# Minibinder edits against a Vibrio TnsA endonuclease N-terminal domain-containing protein

The target is a TnsA endonuclease N-terminal domain-containing protein from an unclassified Vibrio.

Target sequence: MVARVIPMNYRNITGTVSLKRTTQSRMSIAFESSLERDFVALLDASDDVREIEEQPVQIKYKVSNENSFRTYTPDTLYTLKSGEKVLCEVKYRKDLFEHWDTLKPKFKAAIRYAKEKGWTFKIFTEKEIQCVWLSNMKFLFRFNSINPEPTQISSILSAIESVRHCEIRELLPILSASKQTQAEYFPIIWNLILKKDIQCDLNKPLTSATEIWVNITENV

Starting binder sequence: MINLKEFAKKKGIDAIEFFFVAIYLKVNNGFSLENLDDLDFDKFSEEDFEKLYKKFLKYKKKKKR

All structures and all changes in binding described here are computed, and none has been checked by experiment.

## The binder's loop

The first mutant, E34L, is predicted to bind more weakly than the starting design, which remains the baseline. Binder E34 only grazes target I111, and leucine makes no lasting contact in its place. The pose shifts, pulling binder L33 away from target I111 and I123, and binder F20 away from target L96. The cost seems to lie in this disturbed packing.

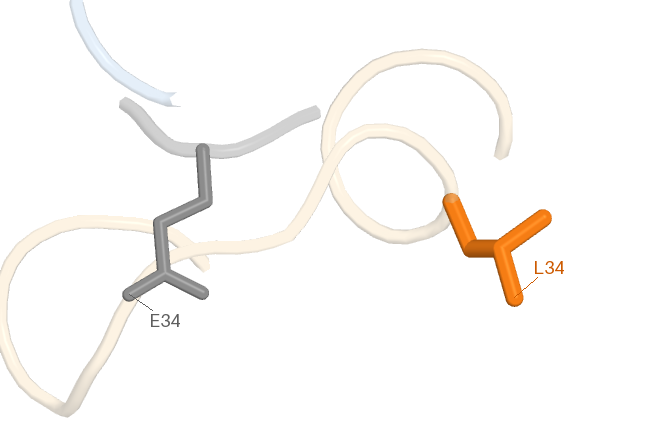
E34L, with the old binder laid onto the new pose and no target residue near enough to draw; close-ups show old side chains in gray, new ones in orange and target residues in blue. Dashes in these pictures mark polar contacts in a single prediction; only those that persist from model to model count as bonds in the text.

L39K leaves predicted affinity about where it was and is not kept. Binder L39 packs against target W100, whereas lysine only brushes target K104. Binder L33 picks up contact with W100, which may compensate.

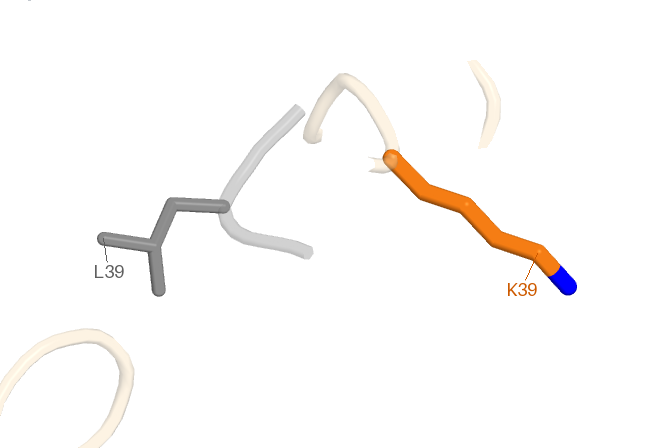
L39K, with the old binder laid onto the new pose and no target residue near enough to draw.

For F19W/F31W/L36F/D40T, the predicted loss is large, and the mutant is discarded. In the baseline, binder F19 rests on target L96, F97 and W100, binder F31 on target I123, and binder L36 on target W100, K104, F107, K108 and I111. Binder D40 forms a salt bridge with K104. The mutant cannot be placed on the target with confidence. Enlarging three packed side chains while removing a charge partner could explain this, but no single edit can be blamed.

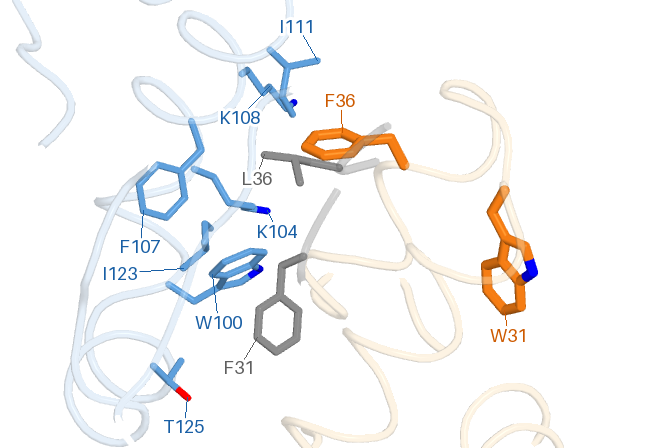
L36F and F31W laid onto the earlier design's pose, with target residues including W100, F107, I111 and I123.

## The end of helix 2 and the adjoining loop

With V27I, predicted affinity rises, and this mutant becomes the baseline. Binder V27, in helix 2, has no stable target contact, while the slightly longer isoleucine just reaches I123 on a target strand. The pose also changes: binder F31 gains target I111, and binder L33 and L36 gain target R112. In exchange, L33 leaves target I123 and L36 leaves target W100 and F107. Because the new direct contact is so light, the benefit may come from reseating the binder.

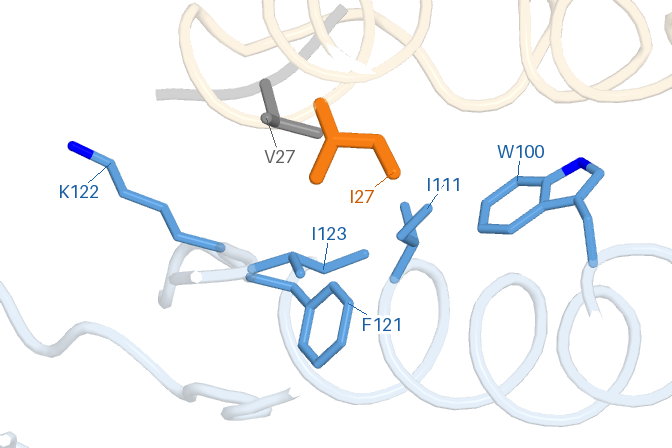
V27I, with the old binder laid onto the new pose, beside target W100, I111, F121, K122 and I123.

L39Y is predicted to be harmful and is set aside. In the current pose, binder L39 packs against target W100, K104 and K108 and makes a backbone hydrogen bond to W100. Tyrosine preserves that bond but loses the packing, and the loop slips partly back toward its earlier contacts. The rigid ring may fit poorly here, whereas flexible lysine was tolerated in the starting pose.

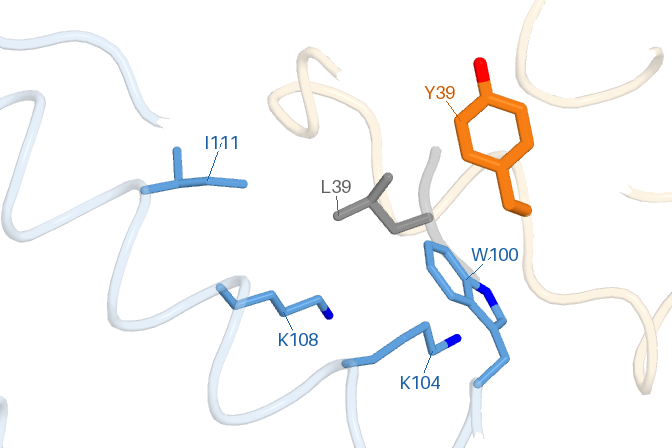
L39Y with target W100, K104, K108 and I111.

Predicted affinity falls sharply with N28I, so asparagine stays. Neither side chain at this helix 2 position holds a target contact in these models. The pose moves, however: binder F31 loses target I111, and binder L36 trades target R112 for W100. These changes do not readily explain so large a drop.

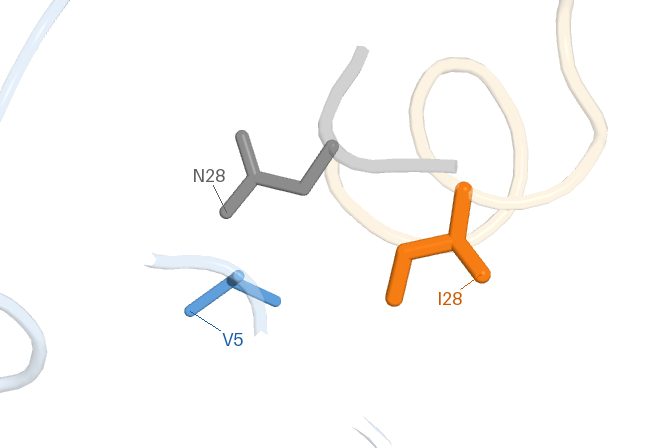
N28I, with the old binder laid onto the new pose, near target V5.

L4E/L36Y also gives a large predicted loss and is dropped. Binder L4, in helix 1, lightly touches target F97, and binder L36 lies against target K108, I111 and R112. No reliable pose emerges for the mutant. This is the second such result with an aromatic ring at position 36, which suggests crowding, although the new charge at position 4 could equally be responsible.

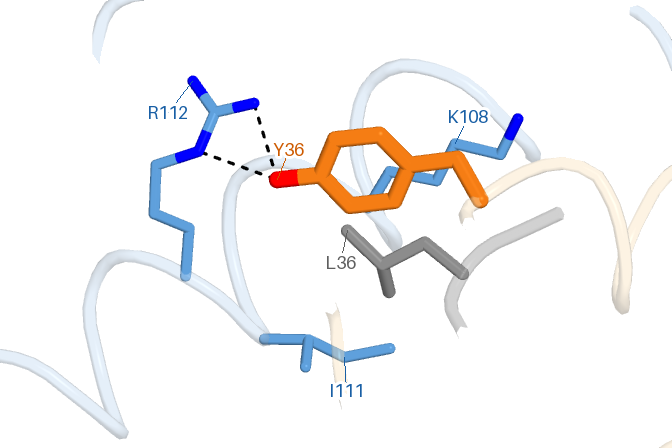
L36Y with target K108, I111 and R112.

## The face of helix 2

I16F is predicted to be harmless but brings no gain, and the baseline stands. Binder I16 packs against target R93, K94 and F97, and phenylalanine retains R93 and F97. As the pose shifts, binder F20, L36 and D40 lose their packing on target T125, R112 and K104, respectively. An aromatic ring appears to offer no net advantage at this position.

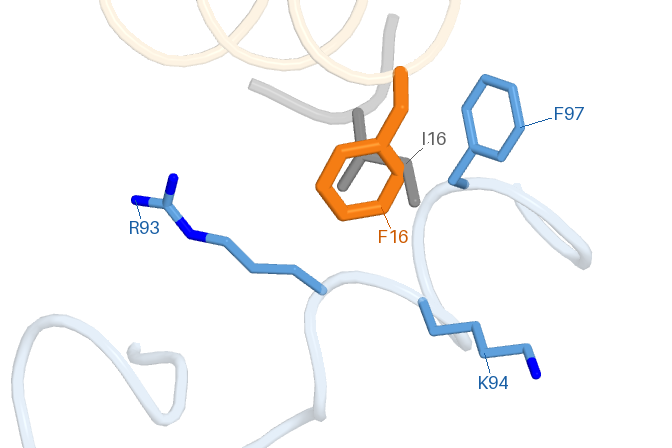
I16F with target R93, K94 and F97.

F20V/Y24L is predicted to bind more tightly and is carried forward. Binder F20 lies against target R93, T125 and E128, while the smaller valine keeps R93 and meets the nonpolar L96. One helical turn along, binder Y24 has no persistent contact, but leucine packs on target I123 and T125. Elsewhere, binder I16 loses target K94, and binder D42 is no longer close to the like-charged target D101. Compact aliphatic side chains may fit this surface better than the two rings, though the edits' contributions cannot be separated.

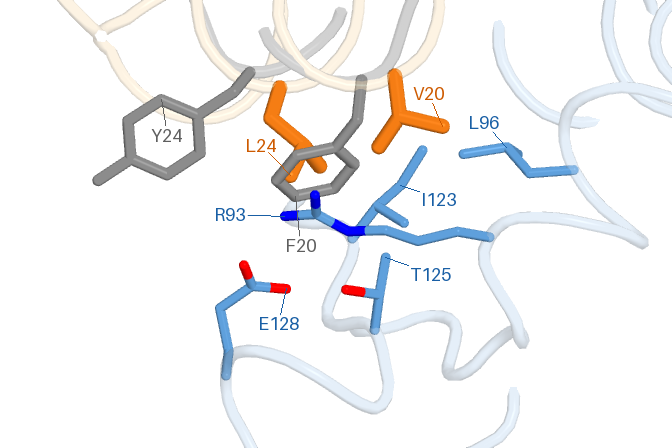
F20V and Y24L with target R93, L96, I123, T125 and E128.

The predicted effect of A15E/I16E/A22G/K26V is positive, making it the new baseline. Both glutamates pack against target F97, as the residues they replace did, though position 16 gives up target R93. Binder positions 22 and 26 hold no target contact before or after. Binder V20 gains F97, and binder Y59, in helix 3, now hydrogen-bonds to target R93 and E128. Meanwhile, binder K5 leaves F97, and binder L33 leaves target R112 and K115.

Added negative charge may suit the surroundings of target R93 and K94, but neither glutamate forms a salt bridge. The gain belongs to the four edits as a set.

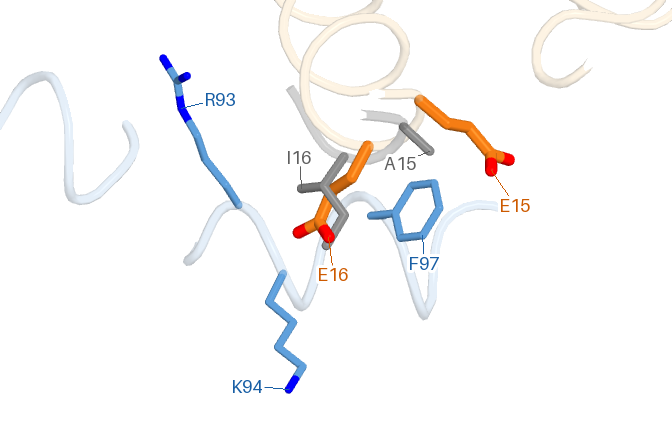
I16E and A15E with target R93, K94 and F97.

V21T produces no clear change in predicted affinity and is not adopted. Binder V21 skims target R93, and threonine adds a hydroxyl that hydrogen-bonds to it. Binder Y59 loses its own bond to R93, so one polar contact seems simply to replace another.

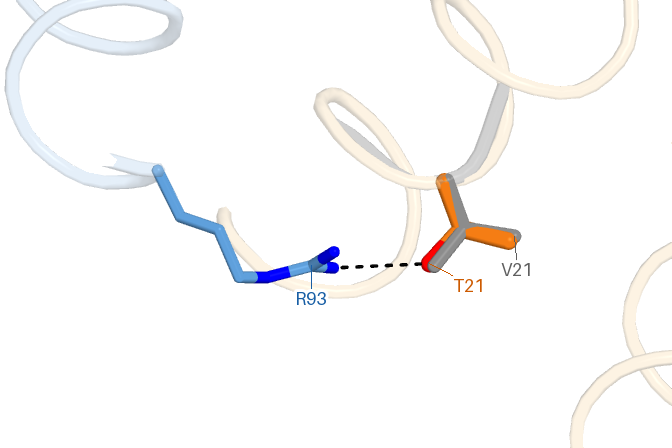
V21T with target R93.

The predicted effect of I23V is neutral, and isoleucine is retained. Both binder side chains pack against target W100, although binder V20 loses target F97 in the mutant. Position 23 evidently can cover the tryptophan with one carbon fewer.

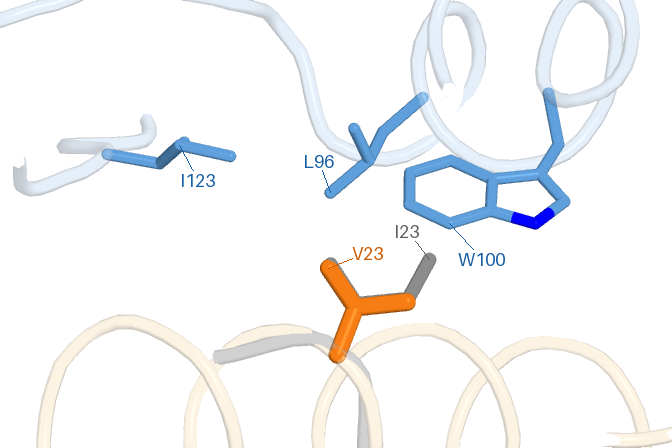
I23V with target L96, W100 and I123.

## Helix 3 and the neighboring contacts

K62E makes little predicted difference and is not kept. Neither lysine nor glutamate at this helix 3 position engages the target, which probably explains why reversing the charge is tolerated.

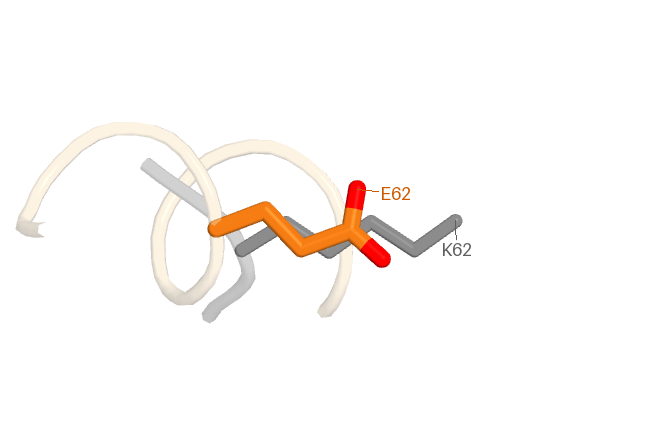
K62E, with no target residue near enough to draw.

F19M/D37L/Y59D/K63E is predicted to bind about as well as the baseline, which stays in place. Methionine preserves the packing of binder F19 on target F97 and W100. The other edits remove the salt bridge from binder D37 to target K108, the hydrogen bonds from binder Y59 to target R93 and E128, and the salt bridge from binder K63 to E128.

The pose shifts and the binder's loop rearranges. Its D40 loses the salt bridge to target K104, and its L39 stops packing on K104 and K108. However, binder D38 takes over the bridge to K108, binder F41 packs on W100, and L39 gains a backbone hydrogen bond to W100. These replacements may offset the losses.

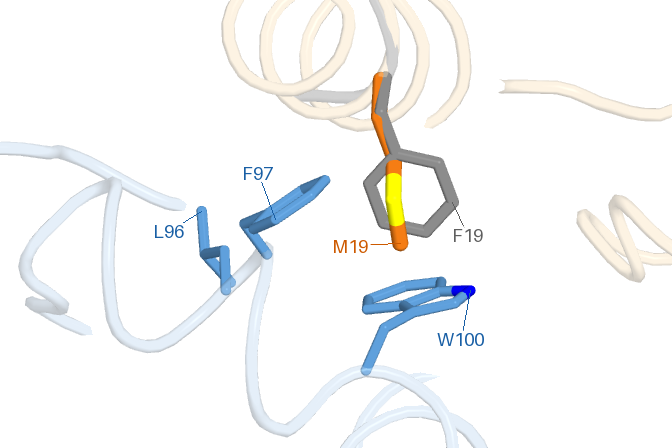
F19M with target L96, F97 and W100.

E15Y/F19W/I27W/Y59V is predicted to bind far more weakly and is discarded. Binder Y15 still touches target F97, and binder W19 adds target L96 to its contacts with F97 and W100. Binder I27 by now sits against target I111, F121 and I123, but tryptophan leaves the strand residues and lies against target W100, K104, F107, K108 and I111. In the shifted pose, binder L39 loses W100 and K104, and binder V20 loses L96. Valine at binder position 59 also forfeits the tyrosine's hydrogen bonds.

The large rings plausibly displace packing that already fits. F19W appears in two heavy predicted losses, but never alone, so its role is uncertain.

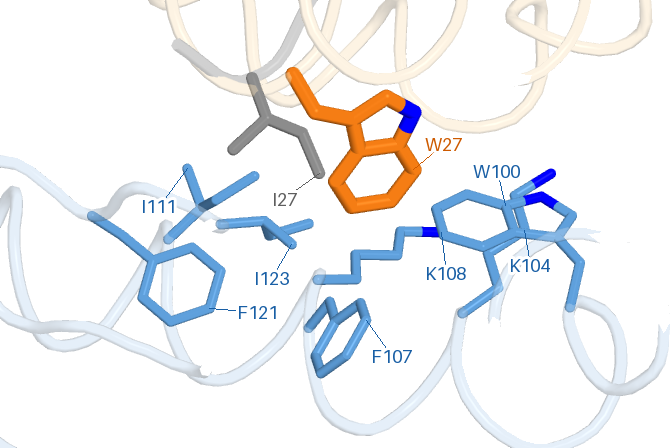
I27W with target W100, K104, F107, K108, I111, F121 and I123.

Predicted affinity holds steady with N29L, which is not carried forward. Binder position 29, at the end of helix 2, makes no lasting target contact with either side chain. Binder L39 gains a backbone hydrogen bond to target W100 while binder V20 loses target F97, apparently an even trade.

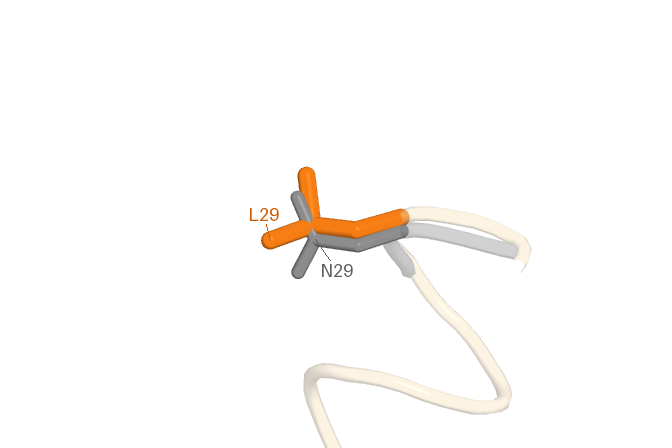
N29L, with no target residue near enough to draw.

V21T/K63Q yields neither a clear predicted gain nor a loss, leaving the baseline unchanged. Binder T21 again bonds to target R93 as binder Y59 lets go of it. Glutamine at binder position 63 gives up the salt bridge to target E128 and only grazes target K127. Binder E17 forms new salt bridges with R93 and K127, while binder I27 loses target I111. The polar contacts at this edge appear largely interchangeable.

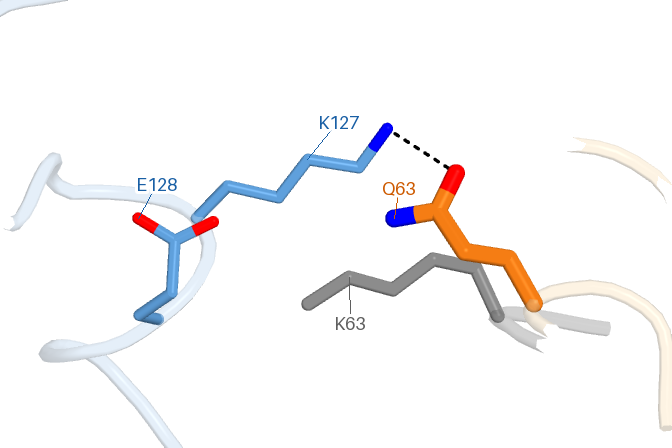
K63Q with target K127 and E128.

## The assembled interface

The best design overall carries A15E/I16E/F20V/A22G/Y24L/K26V/V27I, all in helix 2. It is predicted to bind far more tightly than the starting design, and its interface is modelled with confidence.

Final binder sequence: MINLKEFAKKKGIDEEEFFVVGILLVINNGFSLENLDDLDFDKFSEEDFEKLYKKFLKYKKKKKR

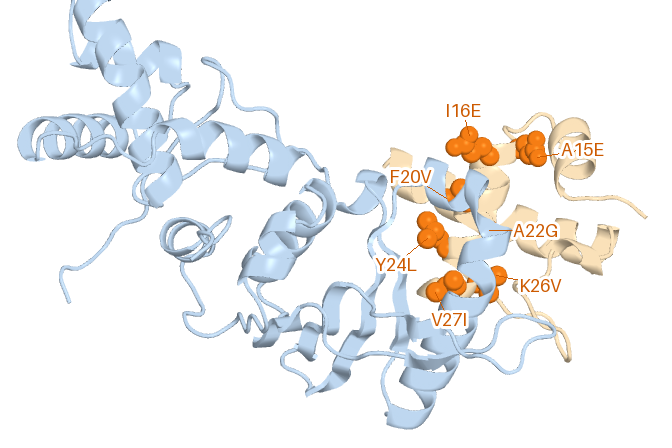
The whole final complex, with the target in pale blue, the binder in pale orange and side chains that differ from the start as orange spheres.

## What the target wants

The predictions favor a binder helix that lays moderately sized nonpolar side chains across the target's L96, F97, W100 and I111 and onto its strand residues F121 and I123. Binder F19 covers F97 and W100, and methionine serves too in one combined mutant. Positions 20 and 24 do well as a valine and leucine pair, position 23 accepts isoleucine or valine, and position 27 favors isoleucine. Glutamates at binder positions 15 and 16 can lie against F97. Position 28 favors asparagine over isoleucine, and in the final model it packs on target K122 and hydrogen-bonds to the backbone of I123.

In the binder's loop, the predictions favor leucine over tyrosine at position 39. Acidic D37 and D40 complement target K104 and K108, although other loop contacts may stand in for them. Binder Y59 and K63 supply polar partners for target R93 and E128, but these appear replaceable, and a new hydrogen bond that displaces another brings no predicted gain.

The predictions argue against E34L and N28I, even though neither position makes a firm contact when edited. They also discourage combinations that put larger aromatic rings at binder positions 19, 27, 31 or 36, with the caution that none of those rings was tried alone.